# Nanobody edits against KDO 8-P phosphatase

Target, 3-deoxy-D-manno-octulosonate 8-phosphate phosphatase from [Clostridium] aminophilum: MMEKIELIVFDIDGVLTDGCITVDADGNELKRINLKDVDAIFELHRRGVRLAAITGEDTRIVDWFEQRFPWEYFYRGNKEKLETLKRIEKDSGVSAKNIAYIGDGKYDVEPLRYAGKGFCPANAIDSARSAADVVLQKNGGEGCIWELIDYLDKKRPCVKALSKTPRWFGVGSAFAGFLVYKVIKVLVRRYQMKRFWKRLY

Starting nanobody, numbered sequentially along the chain: QVQLQESGGGLVQAGGSLRLSCAASGNIFSFWLMGWYRQAPGKEREFVAAIFRDGIIRYADSVKGRFTISRDNAKNTVYLQMNSLKPEDTAVYYCASGPLRYWGQGTQVTVSS

Computed backbone of the complex, before any changes:
């Protein structure tokens, strides 16, 4: 029986980023995040999926990641990721079978195996790929988090399309569809403006 | 940095009610999560309720239907309305901002049988 994913635990570098650091002449470190991954994290949150992160890094850039997303648990400077995942399991009350983990590196191998469902980006190291249950099609930092949403959608019951439109709905449905389209367009525009300002932080 | 101050704890008989308040200072809105946790003597701290910046709310199963979390953004304050209190609810209640990043000093709630 497939278990419902209630909580997803993220590695940051190589998952939410491309695993690279740009360094200037003064030693300032920059990271890139894909806005499709930002959208995906908030979509998981909207669906009621609980969120946590474990990162080995403990720098000022990590402050931004901790503040940007609706994490219930966030561990930084932490390379004991399996023990930390077990702590999250205990504190959250979510059994490992209902926890997903996504990671790409050597410190992710044990948590990938322990979680009920392990995911890795396409460019994860070989040992992480071998430990994961699902190897995603996109690289870290390239929008791979949305594939988690696609995974969840495949577990939903199929909704069969109506084979034909009722006679009275032919005219009324076109008019109602136009009105619904207009309302959705306004709501989407408002959502996009709100999302834009959140990304600017 | 964010400073959090809880108030509203006390002694109450089983079946009674209390309302906890958590006044926040600093940049509380830079985090997405405000929550309540509790710790009974000899036990580890446990989750009670959370409210996210977008208004999504989550409760622990043990308090669902009895406790209500709310937020007053104008007063920079988070509340926990606790109804139908049980002796098992006896604990120090902590307000937290972010994912366990900033904590208040706690307020004692004691429910007598």
């Amino acid at each position: 029986m497939m278990e419902k994913i209630e909580l997803i635990v993220f590695d940051i570098d190589g998952v939410l980023t491309d695993g690279c650091i740009t360094v200037d002449a003064d030693g300032n470190e920059l990271k890139r995040i894909n806005l499709k991954d930002v959208d995906a994290i908030f979509e998981l949150h909207r669906r009621g999926v609980r969120l946590a992160a474990i990162t080995g890094e403990d720098t000022r850039i990590v402050d931004w990641f901790e503040q940007r997303f609706p994490w219930e648990y966030f561990y930084r400077g932490n390379k004991e990721k399996l023990e930390t995942l077990k702590r999250i399991e205990k504190d959250s009350g979510v059994s490992a079978k209902n926890i997903a983990y996504i990671g790409d590196g050597k410190y992710d191998v044990e948590p990938l195996r322990y979680a009920g469902k392990g995911f890795c980006p396409a460019n994860a190291i070989d040992s992480a790929r071998s430990a994961a249950d699902v190897v995603l099609q996109k690289n870290g930092g390239e929008g791979c988090i949305w594939e988690l949403i696609d995974y969840l959608d495949k577990k939903r019951p199929c909704v069969k399309a109506l084979s034909k439109t009722p006679r009275w709905f032919g005219v009324g449905s076109a008019f109602a569809g136009f009105l619904v389209y207009k309302v959705i367009k306004v709501l989407v525009r408002r959502y996009q403006m709100k999302r834009f300002w959140k990304r600017l932080y | 940095q964010v400073q959090l101050q809880e108030s509203g704890g006390g002694l109450v008989q089983a079946g009674g009610s209390l309302r906890l308040s958590c006044a926040a200072s600093g940049n509380i809105f830079s985090f997405w999560l405000m929550g309540w946790y509790r710790q009974a003597p000899g036990k580890e701290r446990e989750f009670v309720a959370a409210i996210f910046r977008d208004g999504i709310i989550r409760y622990a199963d043990s308090v669902k239907g009895r406790f209500t979390i709310s937020r007053d953004n104008a007063k920079n304050t988070v509340y926990l309305q606790m109804n139908s209190l049980k002796p098992e609810d006896t604990a120090v209640y902590y307000c937290a901002s972010g994912p366990l990043r900033y904590w208040g000093q706690g307020t004692q709630v004691t429910v007598s049988s």

The target's site spanned helix residues such as Phe42, His45 and Glu66, a loop from Phe69 to Glu72, and strand residues including Arg50 and Tyr73. The binder met it with all three CDRs and some framework.

Every structure and outcome here was computed, and none was measured. Each design was built on, and compared with, the best one so far, called the reference.

## Design 1: Phe31Pro + Leu100Val

One would expect this variant to bind more weakly than the starting reference. In CDR1, Phe31 had rested against the target's Glu66 and Gln67, whereas proline made no lasting contact. In CDR3, Val100 traded leucine's contact with target Tyr73 for a backbone hydrogen bond to Glu72, and binder Pro99 left target Trp71. The new bond apparently did not repay the lost packing.

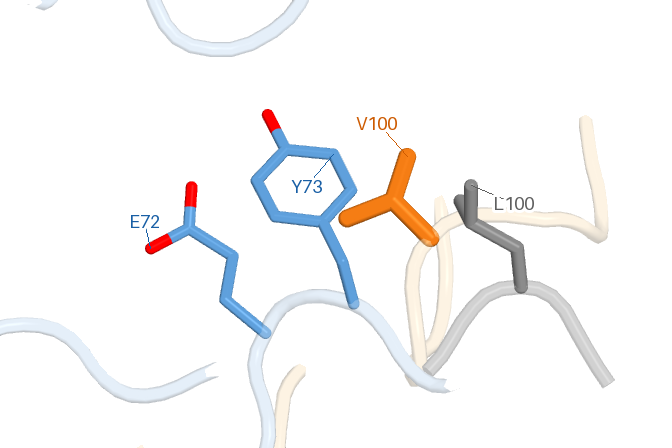
Leu100Val beside target Glu72 and Tyr73, with the old side chain gray, the new one orange and target residues blue. Each close-up shows one of several predicted models, with close polar atoms joined by dashes; the description keeps to bonds found in a majority of the models.

## Design 2: Trp32Leu + Leu33Asp + Phe52Ile

This variant was predicted to bind far worse than the reference, and no reliable pose emerged. Trp32 in CDR1 had covered the target's Phe42, Phe69 and Pro70, while Phe52 in CDR2 lay against its His45, Pro70 and Glu72. Smaller aliphatic side chains may have left that surface underfilled, and Asp33 put an acid where leucine had touched target Glu72.

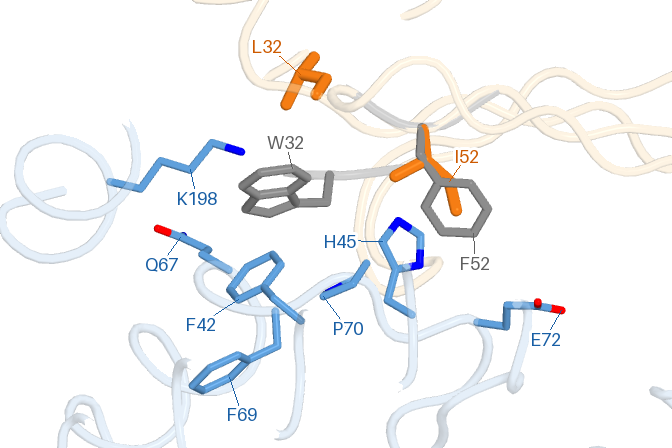
Trp32Leu and Phe52Ile laid onto the reference pose, near target Phe42, His45, Phe69, Pro70 and Glu72.

## Design 3: Phe31Asn + Asp54Thr + Arg101Glu

The prediction was for greatly weakened binding, again without a dependable pose. Arg101 in CDR3 had formed a salt bridge with target Glu66, which glutamate would be likely to repel. The other edits put at risk Phe31's packing and the hydrogen bond from Asp54, in CDR2, to target His45.

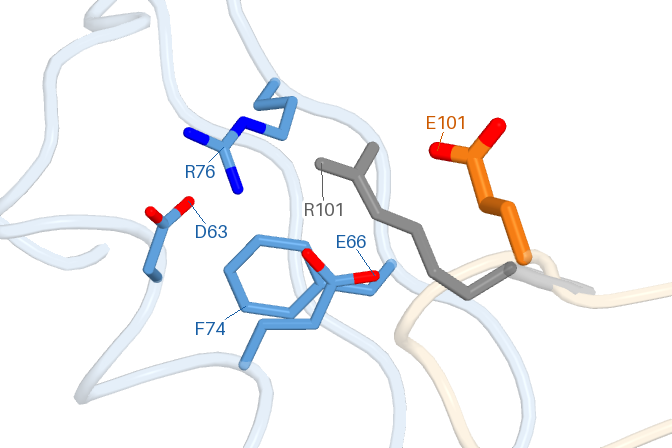
Arg101Glu laid onto the reference pose, near target Asp63, Glu66, Phe74 and Arg76.

## Design 4: Leu33Val + Arg58His

Computed binding placed this design above the reference, which it replaced. Arg58 in CDR2 had paired with target Glu72 but sat near the like charge of target Arg50. Histidine, mostly neutral, nestled against that arginine and Gly48, plausibly easing repulsion. Val33 only grazed target Trp71 and Glu72. The framework also engaged: Tyr37 hydrogen-bonded to target Tyr73, Phe47 met target Arg50, and Glu44 packed against target Lys90.

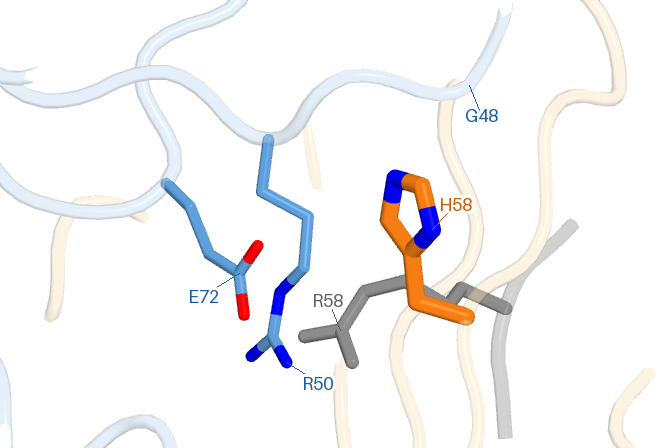
Arg58His with target Gly48, Arg50 and Glu72.

## Design 5: Asp54Tyr + Ile56Val

With these edits, the binder was expected to bind much less tightly, and it could not be placed with confidence. Both CDR2 residues had held target His45, Asp54 by a hydrogen bond and Ile56 by packing. A bulky tyrosine and a shorter valine may have loosened both holds at once.

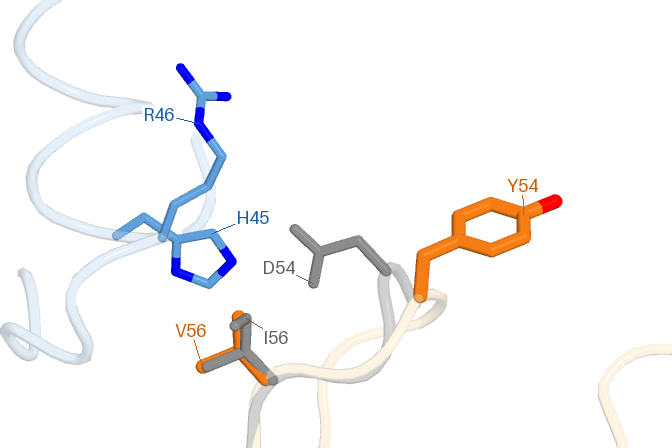
Asp54Tyr and Ile56Val laid onto the reference pose, near target His45 and Arg46.

## Design 6: Phe52Leu + Asp54Tyr

One would expect far weaker binding here than for the reference, and the pose was uncertain. Leucine removed the ring that had lain against target His45 and Pro70, and tyrosine again replaced the aspartate bonded to His45. Sharing Asp54Tyr with design 5 made that edit a suspect, though it was never tested alone.

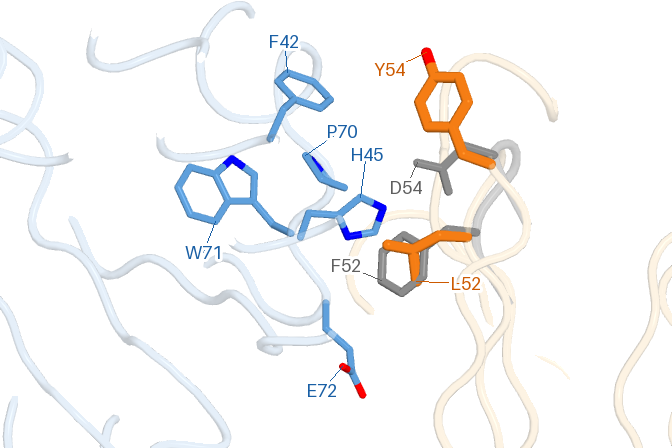
Phe52Leu and Asp54Tyr laid onto the reference pose, near target Phe42, His45 and Pro70.

## Design 7: Trp32Phe + Leu100Asn

This variant was predicted to bind better, and it became the reference. Phe32 kept only target Pro70, giving up tryptophan's contacts with Phe42 and Phe69 and its hydrogen bond to the Gln67 backbone. Asn100 retained leucine's contact with target Tyr73, reached Tyr75 and hydrogen-bonded to the Phe74 backbone. An amide satisfying the strand's backbone may have outweighed the loss in CDR1.

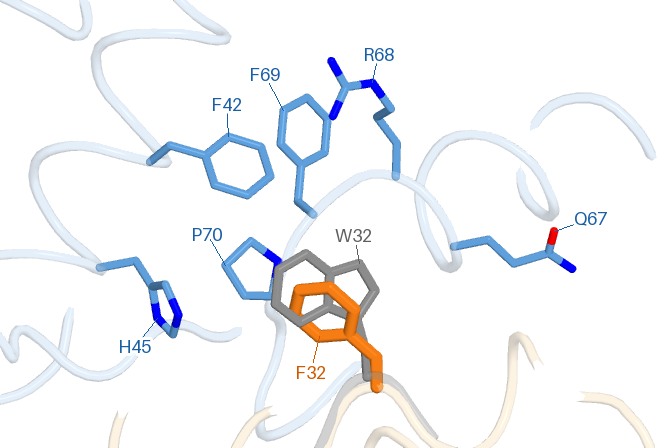
Trp32Phe with target Phe42, Gln67, Phe69 and Pro70.

## Design 8: His58Arg + Pro99Ile + Arg101Asn

Predicted binding fell sharply relative to the reference. Arg58 regained its salt bridge to target Glu72, along with the unfavorable closeness to Arg50. Ile99 kept target Glu66 but lost proline's contacts with Trp71, Tyr73 and Phe74. Asn101 exchanged the salt bridge to target Glu66 for a hydrogen bond to the Phe74 backbone. Binder Phe31 gained target Gln67, but framework Tyr37 and Phe47 disengaged, so the likely damage was widespread.

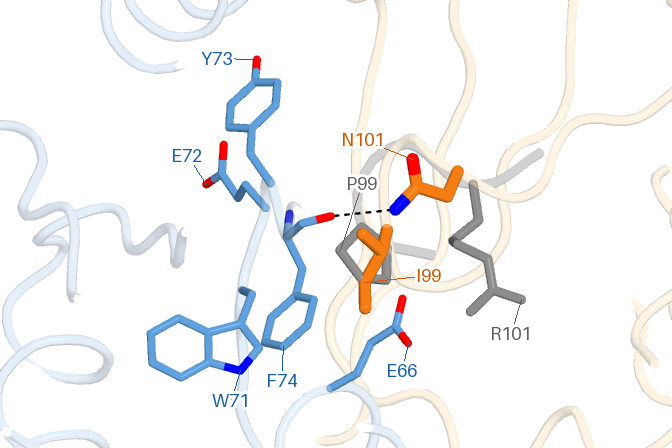
Pro99Ile and Arg101Asn with target Glu66, Trp71, Tyr73 and Phe74.

## Design 9: Ile56Ser + Asn100Leu

The computation put this design far below the reference. Ser56 hydrogen-bonded to target His45 where isoleucine had packed against it. Leu100 touched only target Tyr73, losing Tyr75 and the bond to the Phe74 backbone. Either the lost nonpolar cover or the lost amide could have been responsible.

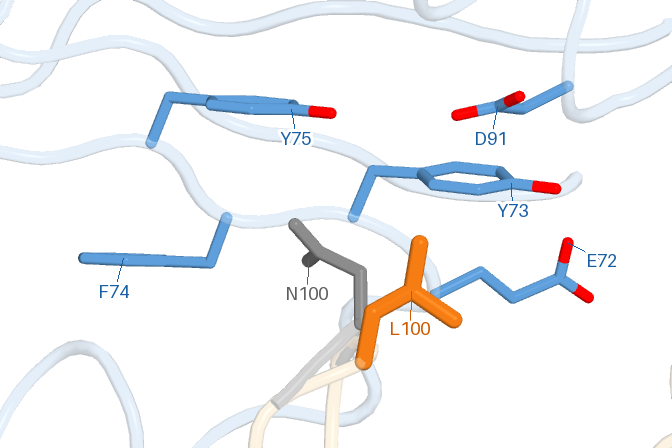
Asn100Leu with target Tyr73, Phe74 and Tyr75.

## Design 10: Ile28Thr + Phe32Trp + Pro99Gly

With these edits, the binder was expected to bind more tightly, and all three were carried forward. Trp32 recovered target Phe42, Phe69 and the hydrogen bond to the Gln67 backbone, while binder Phe52 regained target Glu72. Gly99 merely brushed the target's Trp71 to Phe74 stretch, where proline had packed, perhaps letting CDR3 settle more freely. Position 28 in CDR1 had no stable contact before or after.

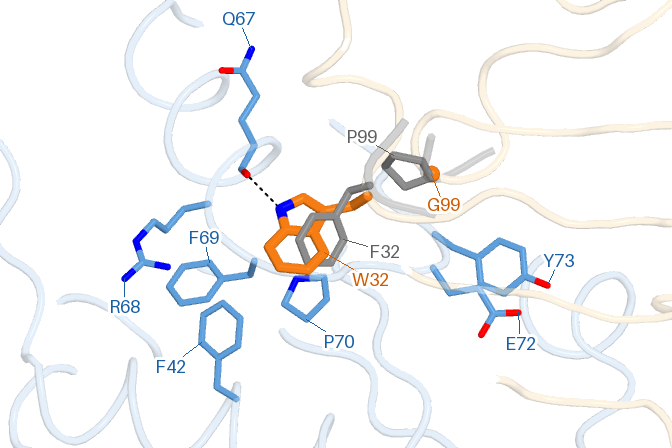
Phe32Trp and Pro99Gly, with the old binder laid onto the new pose, near target Phe42, Phe69, Pro70, Glu72 and Tyr73.

## Design 11: Ile56Trp + Asn100Gln

One would expect this variant to bind far more weakly than the reference. Trp56 kept target His45 and extended to Gly48, but binder His58 lost Gly48, and binder Phe47 left target Arg50 and Ser92. The large ring may have crowded out its neighbors. Gln100 touched target Tyr73, just as asparagine did in this reference.

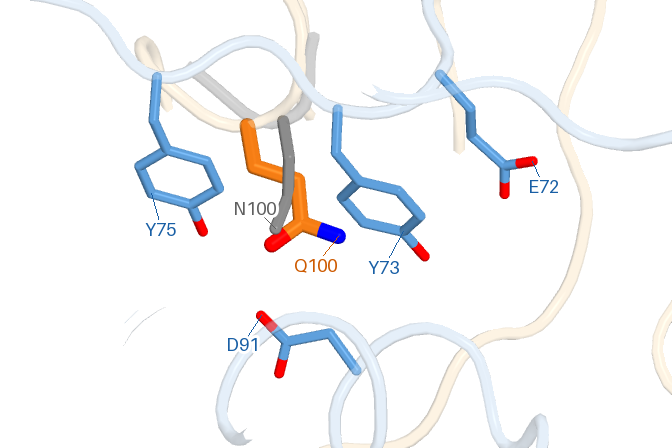
Asn100Gln with target Glu72, Tyr73, Tyr75 and Asp91.

## Design 12: Phe29Ile + Arg53Val + Gly99Asp

This variant was predicted to bind much worse, and it yielded no trustworthy pose. Phe29 in CDR1 had made no lasting contact, and Arg53 in CDR2 had only skimmed target Gln67. Asp99 offered the clearest explanation, since it brought negative charge close to the target's Glu66 and Glu72.

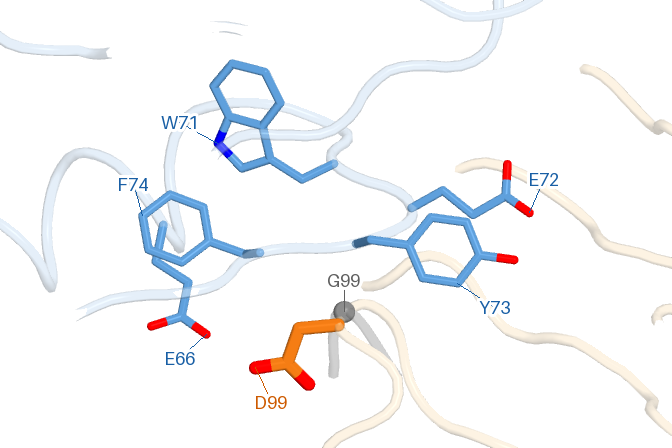
Gly99Asp laid onto the reference pose, near target Glu66, Glu72, Tyr73 and Phe74.

## Design 13: Phe29Asn + Gly99Ser

Predicted binding was essentially unchanged, so the reference stayed. Where glycine had made only glancing contact, Ser99 hydrogen-bonded to the backbone of target Trp71 and lay against Tyr73 and Phe74. Asn29 remained off the interface, and binder Ser30 reached target Gln67. A small neutral side chain seemed to fit at 99, with no net gain from these contacts.

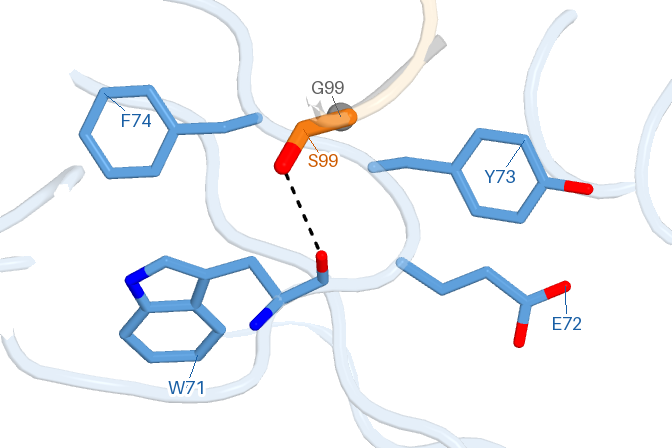
Gly99Ser with target Trp71, Glu72, Tyr73 and Phe74.

## Design 14: Phe29Leu + Phe52Trp + Gly99Tyr

Modelling placed this design well below the reference. Trp52 kept phenylalanine's partners and added a hydrogen bond to the backbone of target Pro70. Tyr99 bonded to the backbone of target Glu66 and packed against Glu66, Trp71, Tyr73 and Phe74, while Leu29 stayed clear. These richer contacts did not explain the drop, though the larger rings may have caused strain.

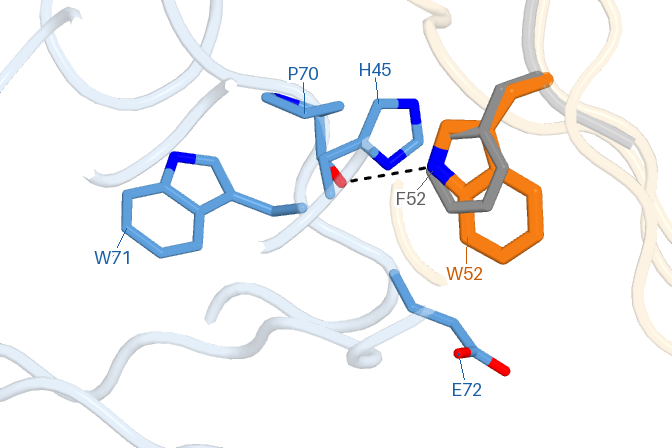
Phe52Trp with target His45, Pro70, Trp71 and Glu72.

## Design 15: Phe29Glu + Asn100Thr + Arg101Lys

With these edits, tighter binding was expected, and the design became the reference. Thr100 kept target Tyr73 and added Asp91. Lys101 preserved the salt bridge to target Glu66 without arginine's closeness to target Arg76, plausibly reducing repulsion. Glu29 made no steady contact, but binder Ser30 and Val33 settled against target Gln67 and Glu72, respectively.

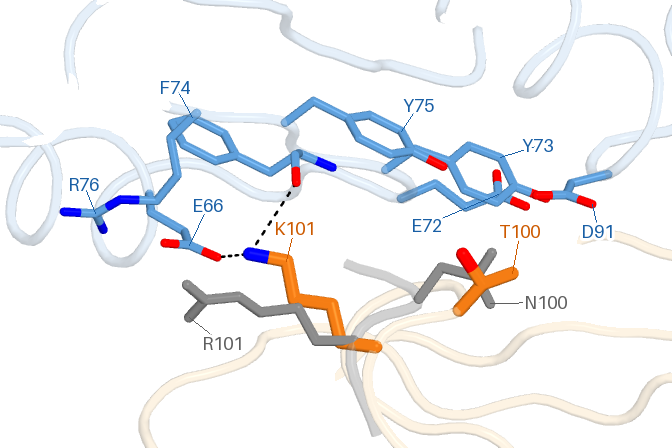
Asn100Thr and Arg101Lys with target Glu66, Tyr73, Arg76 and Asp91.

## Design 16: Ser30Arg + Phe52Pro + Ile56Leu

One would expect much weaker binding than for the reference. Arg30 swapped serine's contact with target Gln67 for a salt bridge to Glu66, and binder Asp54 gained a hydrogen bond involving backbone at target His45. However, Pro52 lost target Pro70 and Glu72, and Leu56 moved from target His45 to Gly48. The polar gains apparently could not replace CDR2's packing.

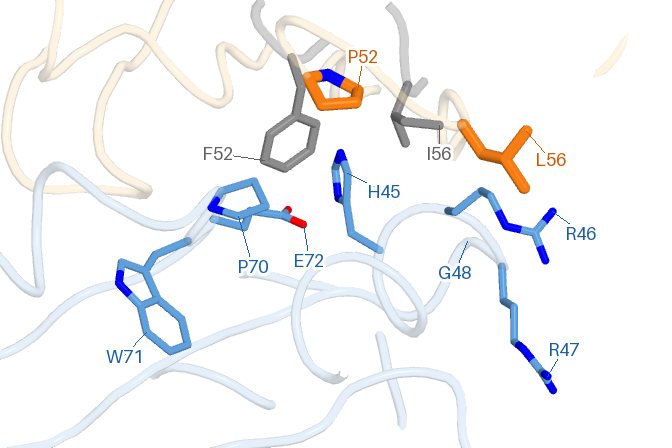
Phe52Pro and Ile56Leu with target His45, Gly48, Pro70 and Glu72.

## Design 17: His58Arg + Gly99Pro

This variant was predicted to bind far worse than the reference, and its pose shifted. Arg58 paired with target Glu72 and bonded to the Gly48 backbone, but lost histidine's packing on Arg50. Pro99 lay against target Glu66, Tyr73 and Phe74. Lacking an amide hydrogen, it may have been unable to keep glycine's backbone bond to target Glu72, which passed to binder Thr100. Thr100 left target Asp91, and binder Phe47 left target Ser92.

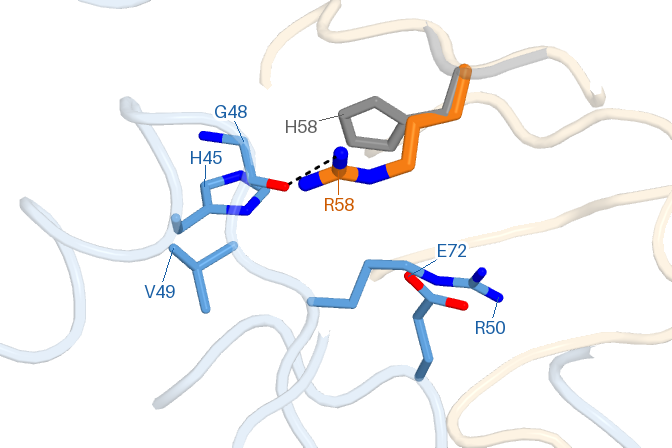
His58Arg, with the old binder laid onto the new pose, near target Gly48, Arg50 and Glu72.

## The final design

Design 15 was the best overall, with a confidently modelled interface and far better predicted binding than the start. It carried Ile28Thr + Phe29Glu + Leu33Val + Arg58His + Pro99Gly + Leu100Thr + Arg101Lys.

Final sequence: QVQLQESGGGLVQAGGSLRLSCAASGNTESFWVMGWYRQAPGKEREFVAAIFRDGIIHYADSVKGRFTISRDNAKNTVYLQMNSLKPEDTAVYYCASGGTKYWGQGTQVTVSS

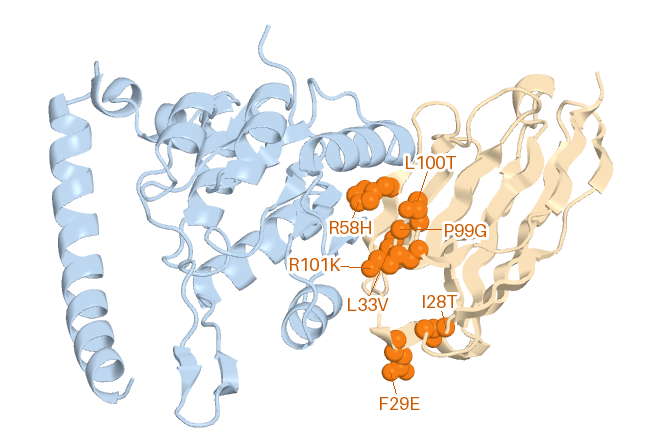
The final complex, with the target pale blue, the binder pale orange and side chains that differ from the start as orange spheres.

## What this target wants from a binder

Because edits always came in groups, each preference is an inference. The predictions favored aromatic cover of the target's Phe42, Phe69 and Pro70 by binder Trp32, though phenylalanine was tolerated there. They also favored Phe52, Asp54 and Ile56 around target His45, since every design that changed one of these fell far behind.

Near target Arg50, the favored binder residue was His58. In CDR3 it was glycine or serine at 99, a compact polar threonine or asparagine at 100 against target Tyr73, and a positive charge at 101 for target Glu66, with lysine in the best design. Framework Tyr37, Glu44 and Phe47 completed the interface at target Tyr73, Lys90 and Arg50, while binder positions 28 and 29 made no steady contact.

The predictions argued against acids facing target Glu66 or Glu72, arginine beside target Arg50, bulky side chains at binder positions 56 and 99, and trading CDR2's packing for extra polar contacts.